# Mutations in a minibinder against Bacteroidales MsrA

Target, peptide methionine sulfoxide reductase MsrA from Bacteroidales: MLTVYFAGGCFWGTQHYFKQIKGVVNTCVGYANSTIPHPTYHEVCTGMTMAVEGVEVQYDPAVVSLEFLIELYFKSIDPTSLNRQGGDKGTQYRTGIYYTNAEQQHIIIDTVNRLAKDYDRPVVVEIMQLKNFYPAEEYHQDYLDKNPNGYCHIHPELFELARKANMQ

Starting minibinder, 73 residues: DLEGMSKEELYDRRDEILEEIAEAAWELGLSSQAVSAYYSGELPDVLKENEEFKEIYEEKISRINAIEEALAQ

In silico complex, binder last:
Amino acid sequence: MLTVYFAGGCFWGTQHYFKQIKGVVNTCVGYANSTIPHPTYHEVCTGMTMAVEGVEVQYDPAVVSLEFLIELYFKSIDPTSLNRQGGDKGTQYRTGIYYTNAEQQHIIIDTVNRLAKDYDRPVVVEIMQLKNFYPAEEYHQDYLDKNPNGYCHIHPELFELARKANMQ
Amino acid sequence: DLEGMSKEELYDRRDEILEEIAEAAWELGLSSQAVSAYYSGELPDVLKENEEFKEIYEEKISRINAIEEALAQ
């Protein structure tokens, strides 16, 4: 199993999206790259911690590649939108992919640069080393499973796209 | 000019400058990593080897630093 970190706006929707993909075996929502240790949700919402709402994604590389995960991730976001996804505005809602080793970094950069060629505006998806990750409060974990009618910035048809994308 | 701006206005101004950085890199045919450099504090080698972009980036980061100083007060 390998682990990579994605930010795609509100982590409720981002987590639910990744959970649909065949080969993703576990997810955890949290705060990535915070300037303070163990930030609370309220502290992150101030924007002063520079933390992003992120999802820790554990996947089986024999079933799904990192490159394919990034391709699907791009379908779930507006990659040209700086610090905003849907109705959610703030640095905590910025898009990003966070690596933990040089091999991931290389794959992420190459894949994002390739996908960026399809856009007529700059792609602003952050590519950065994961410095830290603090799991969010239990209330936030698997939120859309617990609250199927809860707030979600991702259009519902994209969950079906994610479920079908890696079916053989 | 920064004095008297609300925190929301300061955040909006910073985001405008970050968009200018992204567009400058785009117009020069450079990597999509330009905005990531702001968050990491390090400009990747491929970007800092372009002298034109480096001058633009340094000027715009200076303006962002002034905004961050204002936000801290």

The site consisted largely of target loops. Binder helix 1 ran past the target's Lys89, Leu82 and Asn83 to the loop from Asp120 to Pro122. A connecting loop and helix 2 met the target's Val123, Ile109 and the strand from Glu126 to Met128.

Every statement about binding here is a prediction drawn from a modelled interface, with neither structures nor outcomes measured. Each mutant was made from, and compared with, the best design so far, called the reference.

## 1. Position 40

Glutamate in place of Ser40, in binder helix 2, was predicted to bind worse. Both side chains rested against the target's Met128, but binder Ser36 lost its contact with target Glu126. An added negative charge near that acidic residue may have been unfavorable. The starting design remained the reference.

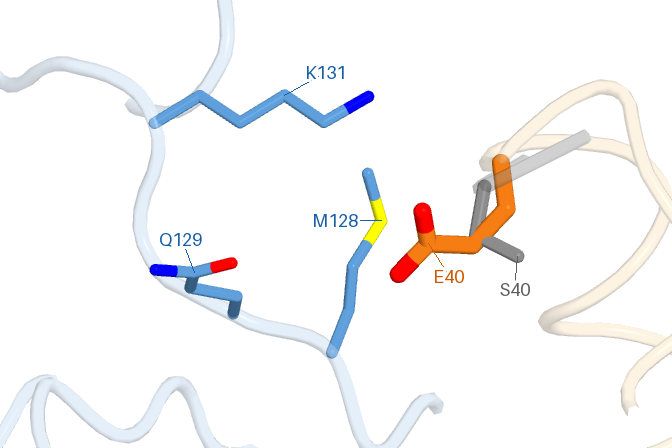
Binder Ser40 (old side chain, gray) and its glutamate replacement (new, orange), with target Met128, Gln129 and Lys131 in blue. Throughout, dashed lines are the polar contacts of just the one model drawn; only those that persist from model to model count as bonds in the text.

## 2. Positions 32 and 39

With glutamate in place of Ser32 and isoleucine in place of Tyr39, predicted binding was greatly reduced. In the binder's loop, Glu32 gave up serine's contact with target Val123 and only grazed Asn113 and Ala116. On helix 2, Ile39 still met target Arg94 and Glu126 but lacked tyrosine's contact with Met50 and hydrogen bond to Asn83. Either mutation could have been responsible, and both were dropped.

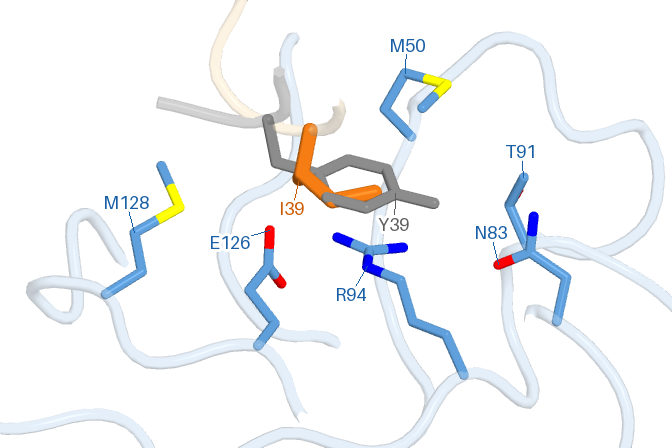
Isoleucine in place of binder Tyr39, with target Met50, Asn83, Arg94 and Glu126.

## 3. Position 15

Tyrosine in place of Asp15, in helix 1, was predicted to impair binding severely. Aspartate had lain against the target's Leu82 and Asn83 and hydrogen-bonded to the latter. The mutant could not be placed reliably, so it is only an inference that a bulky ring fitted poorly where a short hydrogen-bond acceptor had sat. Aspartate stayed.

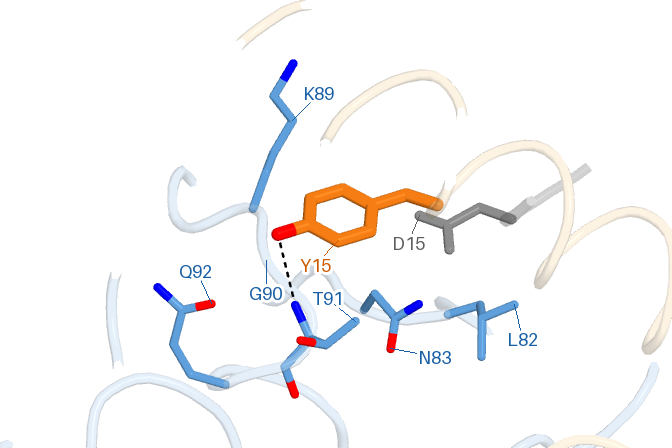
Tyrosine in place of binder Asp15, with target Leu82, Asn83 and Lys89 to Gln92.

## 4. Positions 12 and 14

With proline in place of Asp12 and threonine in place of Arg14, the modelled interface deteriorated. Asp12 had formed a salt bridge with target Lys89, and Arg14 had brushed Thr91; neither replacement held a steady contact. The lost charge pair and proline's tendency to disrupt helices were plausible causes, although the two helix 1 mutations were not separated. Neither was kept.

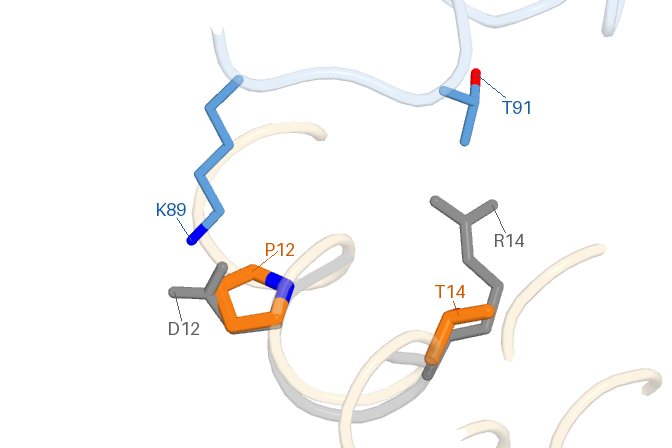
Proline and threonine in place of binder Asp12 and Arg14, with target Lys89 and Thr91.

## 5. Positions 26 and 67

The mutant with phenylalanine in place of Trp26 and valine in place of Ile67 was predicted to bind better. The smaller ring on helix 1 still covered the target's Asp120, Arg121 and Pro122, while position 67, in helix 4, had no steady target contact before or after. Binder Val35 gained a contact with target Val124, suggesting a subtly closer fit that could not be assigned to either mutation alone. This mutant became the reference.

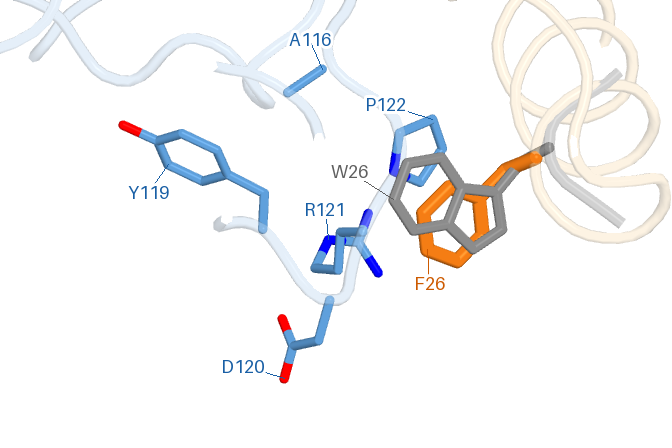
Phenylalanine in place of binder Trp26, with target Ala116 and Tyr119 to Pro122.

## 6. Position 36

Glutamine in place of Ser36, in helix 2, was predicted to impair binding. It kept serine's contact with target Glu126 and hydrogen bond to the Ile127 backbone, and added packing against Ile127. However, binder Ser32 switched its hydrogen bond from target Asn113 to the Val123 backbone, binder Gln33 moved from Ile109 to Ile127, and binder Val35 left Val124. The longer side chain seemed to unsettle its neighbours, and serine was retained.

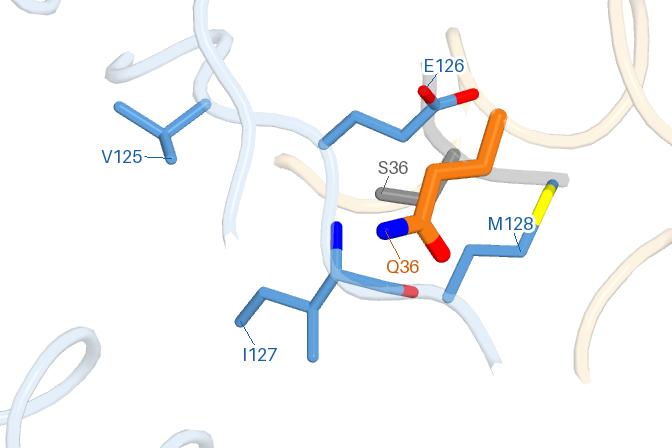
Glutamine in place of binder Ser36, with target Val125 to Met128.

## 7. Positions 14 and 26

With glutamate in place of Arg14 and leucine in place of Phe26, predicted binding was reduced. Glu14 lost arginine's faint contacts with target Met50, Asn83 and Thr91. Leu26 reached Pro122 but not Asp120 or Arg121, probably because it lacked a broad ring. The binder's loop traded target Asn113 for Pro122 and Val123, and helix 2 lost contacts at Ile109 and Glu126. Each mutation's share was unresolved, and both were discarded.

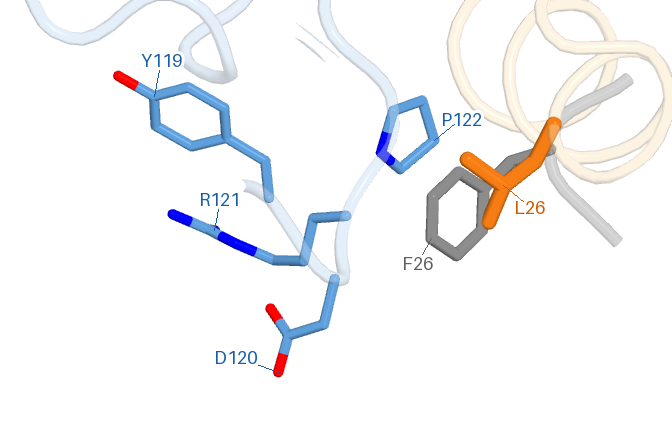
Leucine in place of binder Phe26, with target Tyr119 to Pro122.

## 8. Position 32

Tyrosine in place of Ser32, in the binder's loop, was predicted to bind worse. The ring lay against target Val112, Val123 and Ile127, but serine's hydrogen bond to Asn113 disappeared. Binder Gln33 and Val35 also parted from target Ile109 and Val124. The new hydrophobic contacts apparently did not repay these losses, and serine stayed.

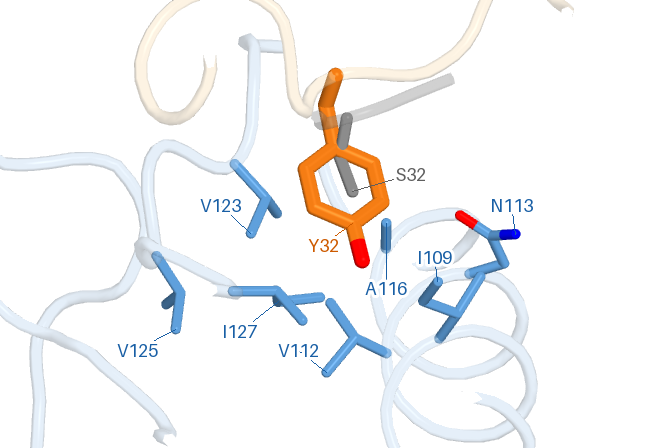
Tyrosine in place of binder Ser32, with target Val112, Asn113, Val123 and Ile127.

## 9. Positions 26 and 39

With lysine in place of Phe26 and valine in place of Tyr39, the modelled interface deteriorated sharply. Lys26 kept target Arg121 and Pro122 but lost Asp120, and Val39 exchanged all of tyrosine's partners for Met128. The binder shifted, with its Ser32 and Ser36 losing target Asn113 and Glu126 respectively. Removing both rings together probably left both helices less well supported. The reference was unchanged.

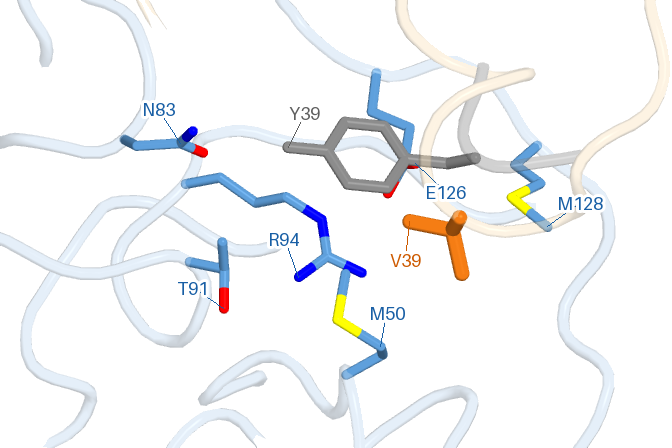
Valine in place of binder Tyr39, with target Met50, Asn83, Arg94, Glu126 and Met128.

## 10. Position 33

Leucine in place of Gln33, in helix 2, was predicted to improve binding. Glutamine had touched target Ile109, whereas leucine spanned Ile109 and Ile127, a nonpolar pair likely to suit it better than an amide. Target Asn113 now hydrogen-bonded to binder Ser31 and the Ser32 backbone instead of the Ser32 side chain, while binder Ser36 lost its contact with Glu126. Leu33 was carried forward.

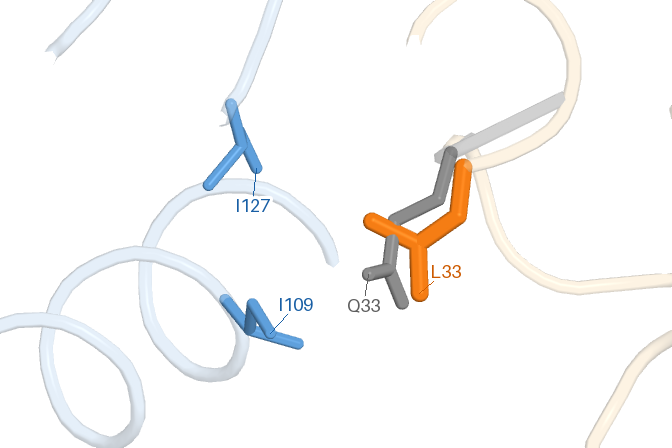
Leucine in place of binder Gln33, with target Ile109 and Ile127.

## 11. Positions 26 and 33

The mutant with tryptophan in place of Phe26 and glutamine in place of Leu33 was predicted to bind far worse. Trp26 added target Tyr119 and binder Ser36 regained Glu126, but Gln33 lost Ile127. The loop's hydrogen bonds to target Asn113 and the contact of binder Val35 with Val124 also vanished. Mutant 10 suggested that losing leucine contributed; tryptophan's part was not isolated. Neither reversion was kept.

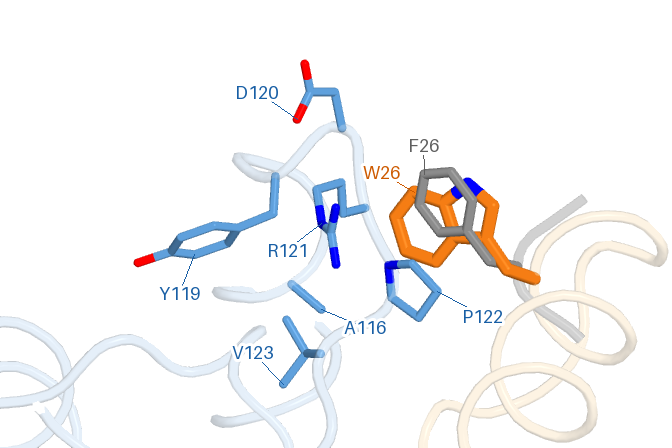
Tryptophan in place of binder Phe26, with target Ala116 and Tyr119 to Val123.

## 12. Position 11

With threonine in place of Tyr11, in helix 1, predicted binding was essentially unchanged. Tyrosine had only skimmed the target's Thr46, Gly47 and Met48, and threonine made no lasting contact. Those glancing contacts seemed to offer little net benefit. The reference kept tyrosine.

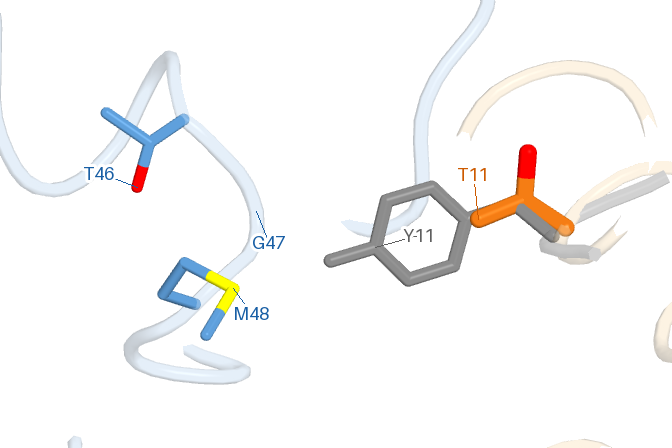
Threonine in place of binder Tyr11, with target Thr46, Gly47 and Met48.

## 13. Position 39

Aspartate in place of Tyr39 was predicted to impair binding greatly. It removed the ring's packing against target Met50, Arg94 and Glu126 and the hydrogen bond to Asn83, and put a negative charge beside Glu126. Binder Ser32 also traded its backbone hydrogen bond to Asn113 for contact with Val123. Lost packing and charge repulsion probably acted together, and Tyr39 stayed.

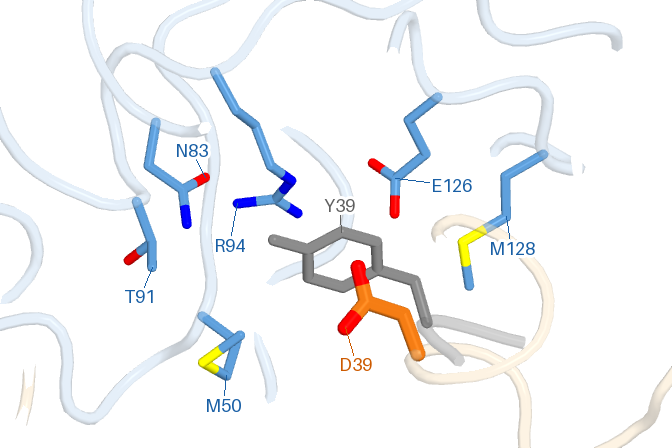
Aspartate in place of binder Tyr39, with target Met50, Asn83, Arg94 and Glu126.

## 14. Position 11

With phenylalanine in place of Tyr11, the modelled interface improved. Where tyrosine had made only fleeting contact, phenylalanine settled onto target Gly47 and Met48, and binder Lys7 gained a hydrogen bond to the backbone of target Thr46. Without a hydroxyl to keep solvated, the ring could presumably sit closer to this loop. This mutant became the reference.

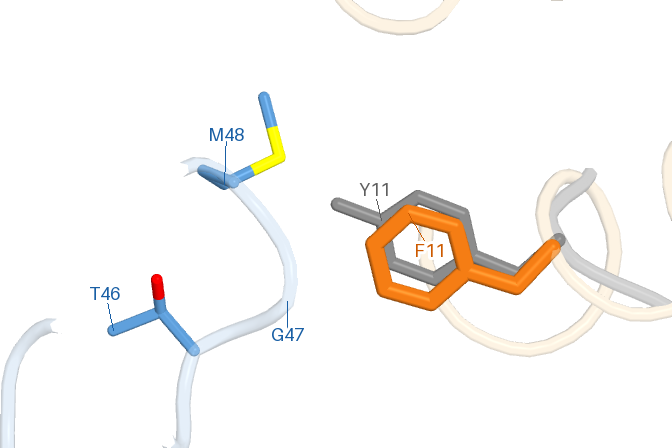
Phenylalanine in place of binder Tyr11, with target Thr46, Gly47 and Met48.

## 15. Positions 11 and 71

Methionine in place of Phe11, together with valine in place of Leu71, was predicted to bind worse. Met11 only grazed target Met48, and Val71, in helix 4, lost leucine's slight contact with the same residue. Binder Lys7 lost its hydrogen bond to Thr46, and binder Val35 left Leu82. A flexible chain may have replaced the flat ring poorly, though valine could also have contributed. Both mutations were dropped.

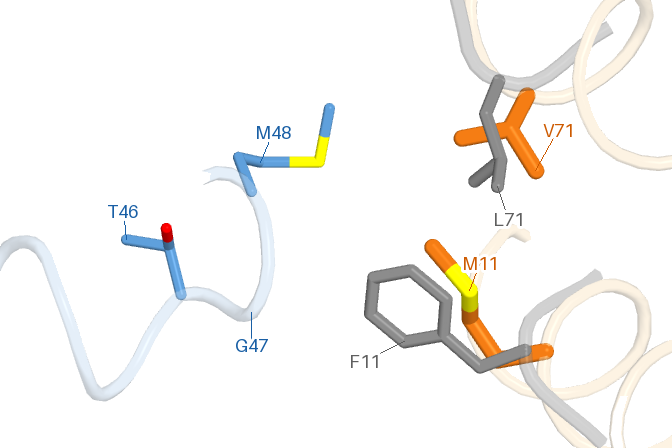
Methionine and valine in place of binder Phe11 and Leu71, with target Thr46, Gly47 and Met48.

## The resulting design

Mutant 14 was the best overall and was predicted to bind far better than the starting design. It carried the new residues Phe11, Phe26, Leu33 and Val67.

Final sequence: DLEGMSKEELFDRRDEILEEIAEAAFELGLSSLAVSAYYSGELPDVLKENEEFKEIYEEKISRINAVEEALAQ

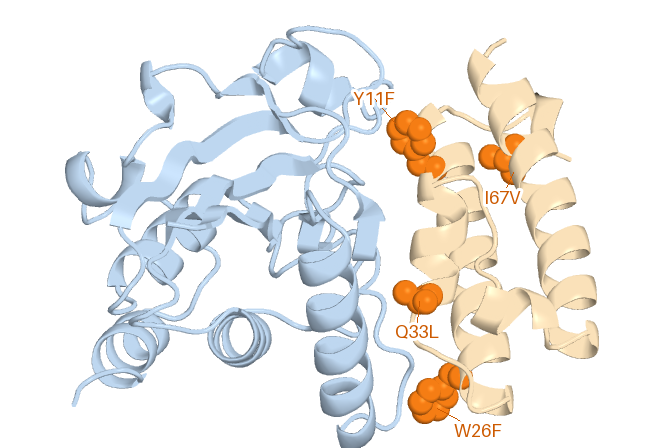
The final complex, with the target pale blue, the binder pale orange and side chains that differ from the start as orange spheres.

## What the predictions favored

The predictions favored rings at three binder positions. Tyr39 combined packing against target Met50, Arg94 and Glu126 with a hydrogen bond to Asn83. Phe11 suited target Gly47 and Met48 better than tyrosine did. Phe26 covered target Asp120 to Pro122, although this position was never changed alone. Position 33 favored hydrophobic leucine against target Ile109 and Ile127, and binder Val35 added nonpolar contact with Leu82 and Val124.

Between these, the predictions favored short polar residues on the binder: Asp15 at target Asn83, Ser32 at Asn113, Ser36 at the Ile127 backbone and Ser40 at Met128. Support for binder Asp12 opposite Lys89 came only from a double mutant.

The changes to avoid, by these predictions, were bulkier side chains at positions 15, 32 and 36, acidic residues at 39 or 40, loss of the ring at 39, and probably proline within helix 1. Extra contacts from a larger residue did not improve predicted binding when its neighbours lost their own.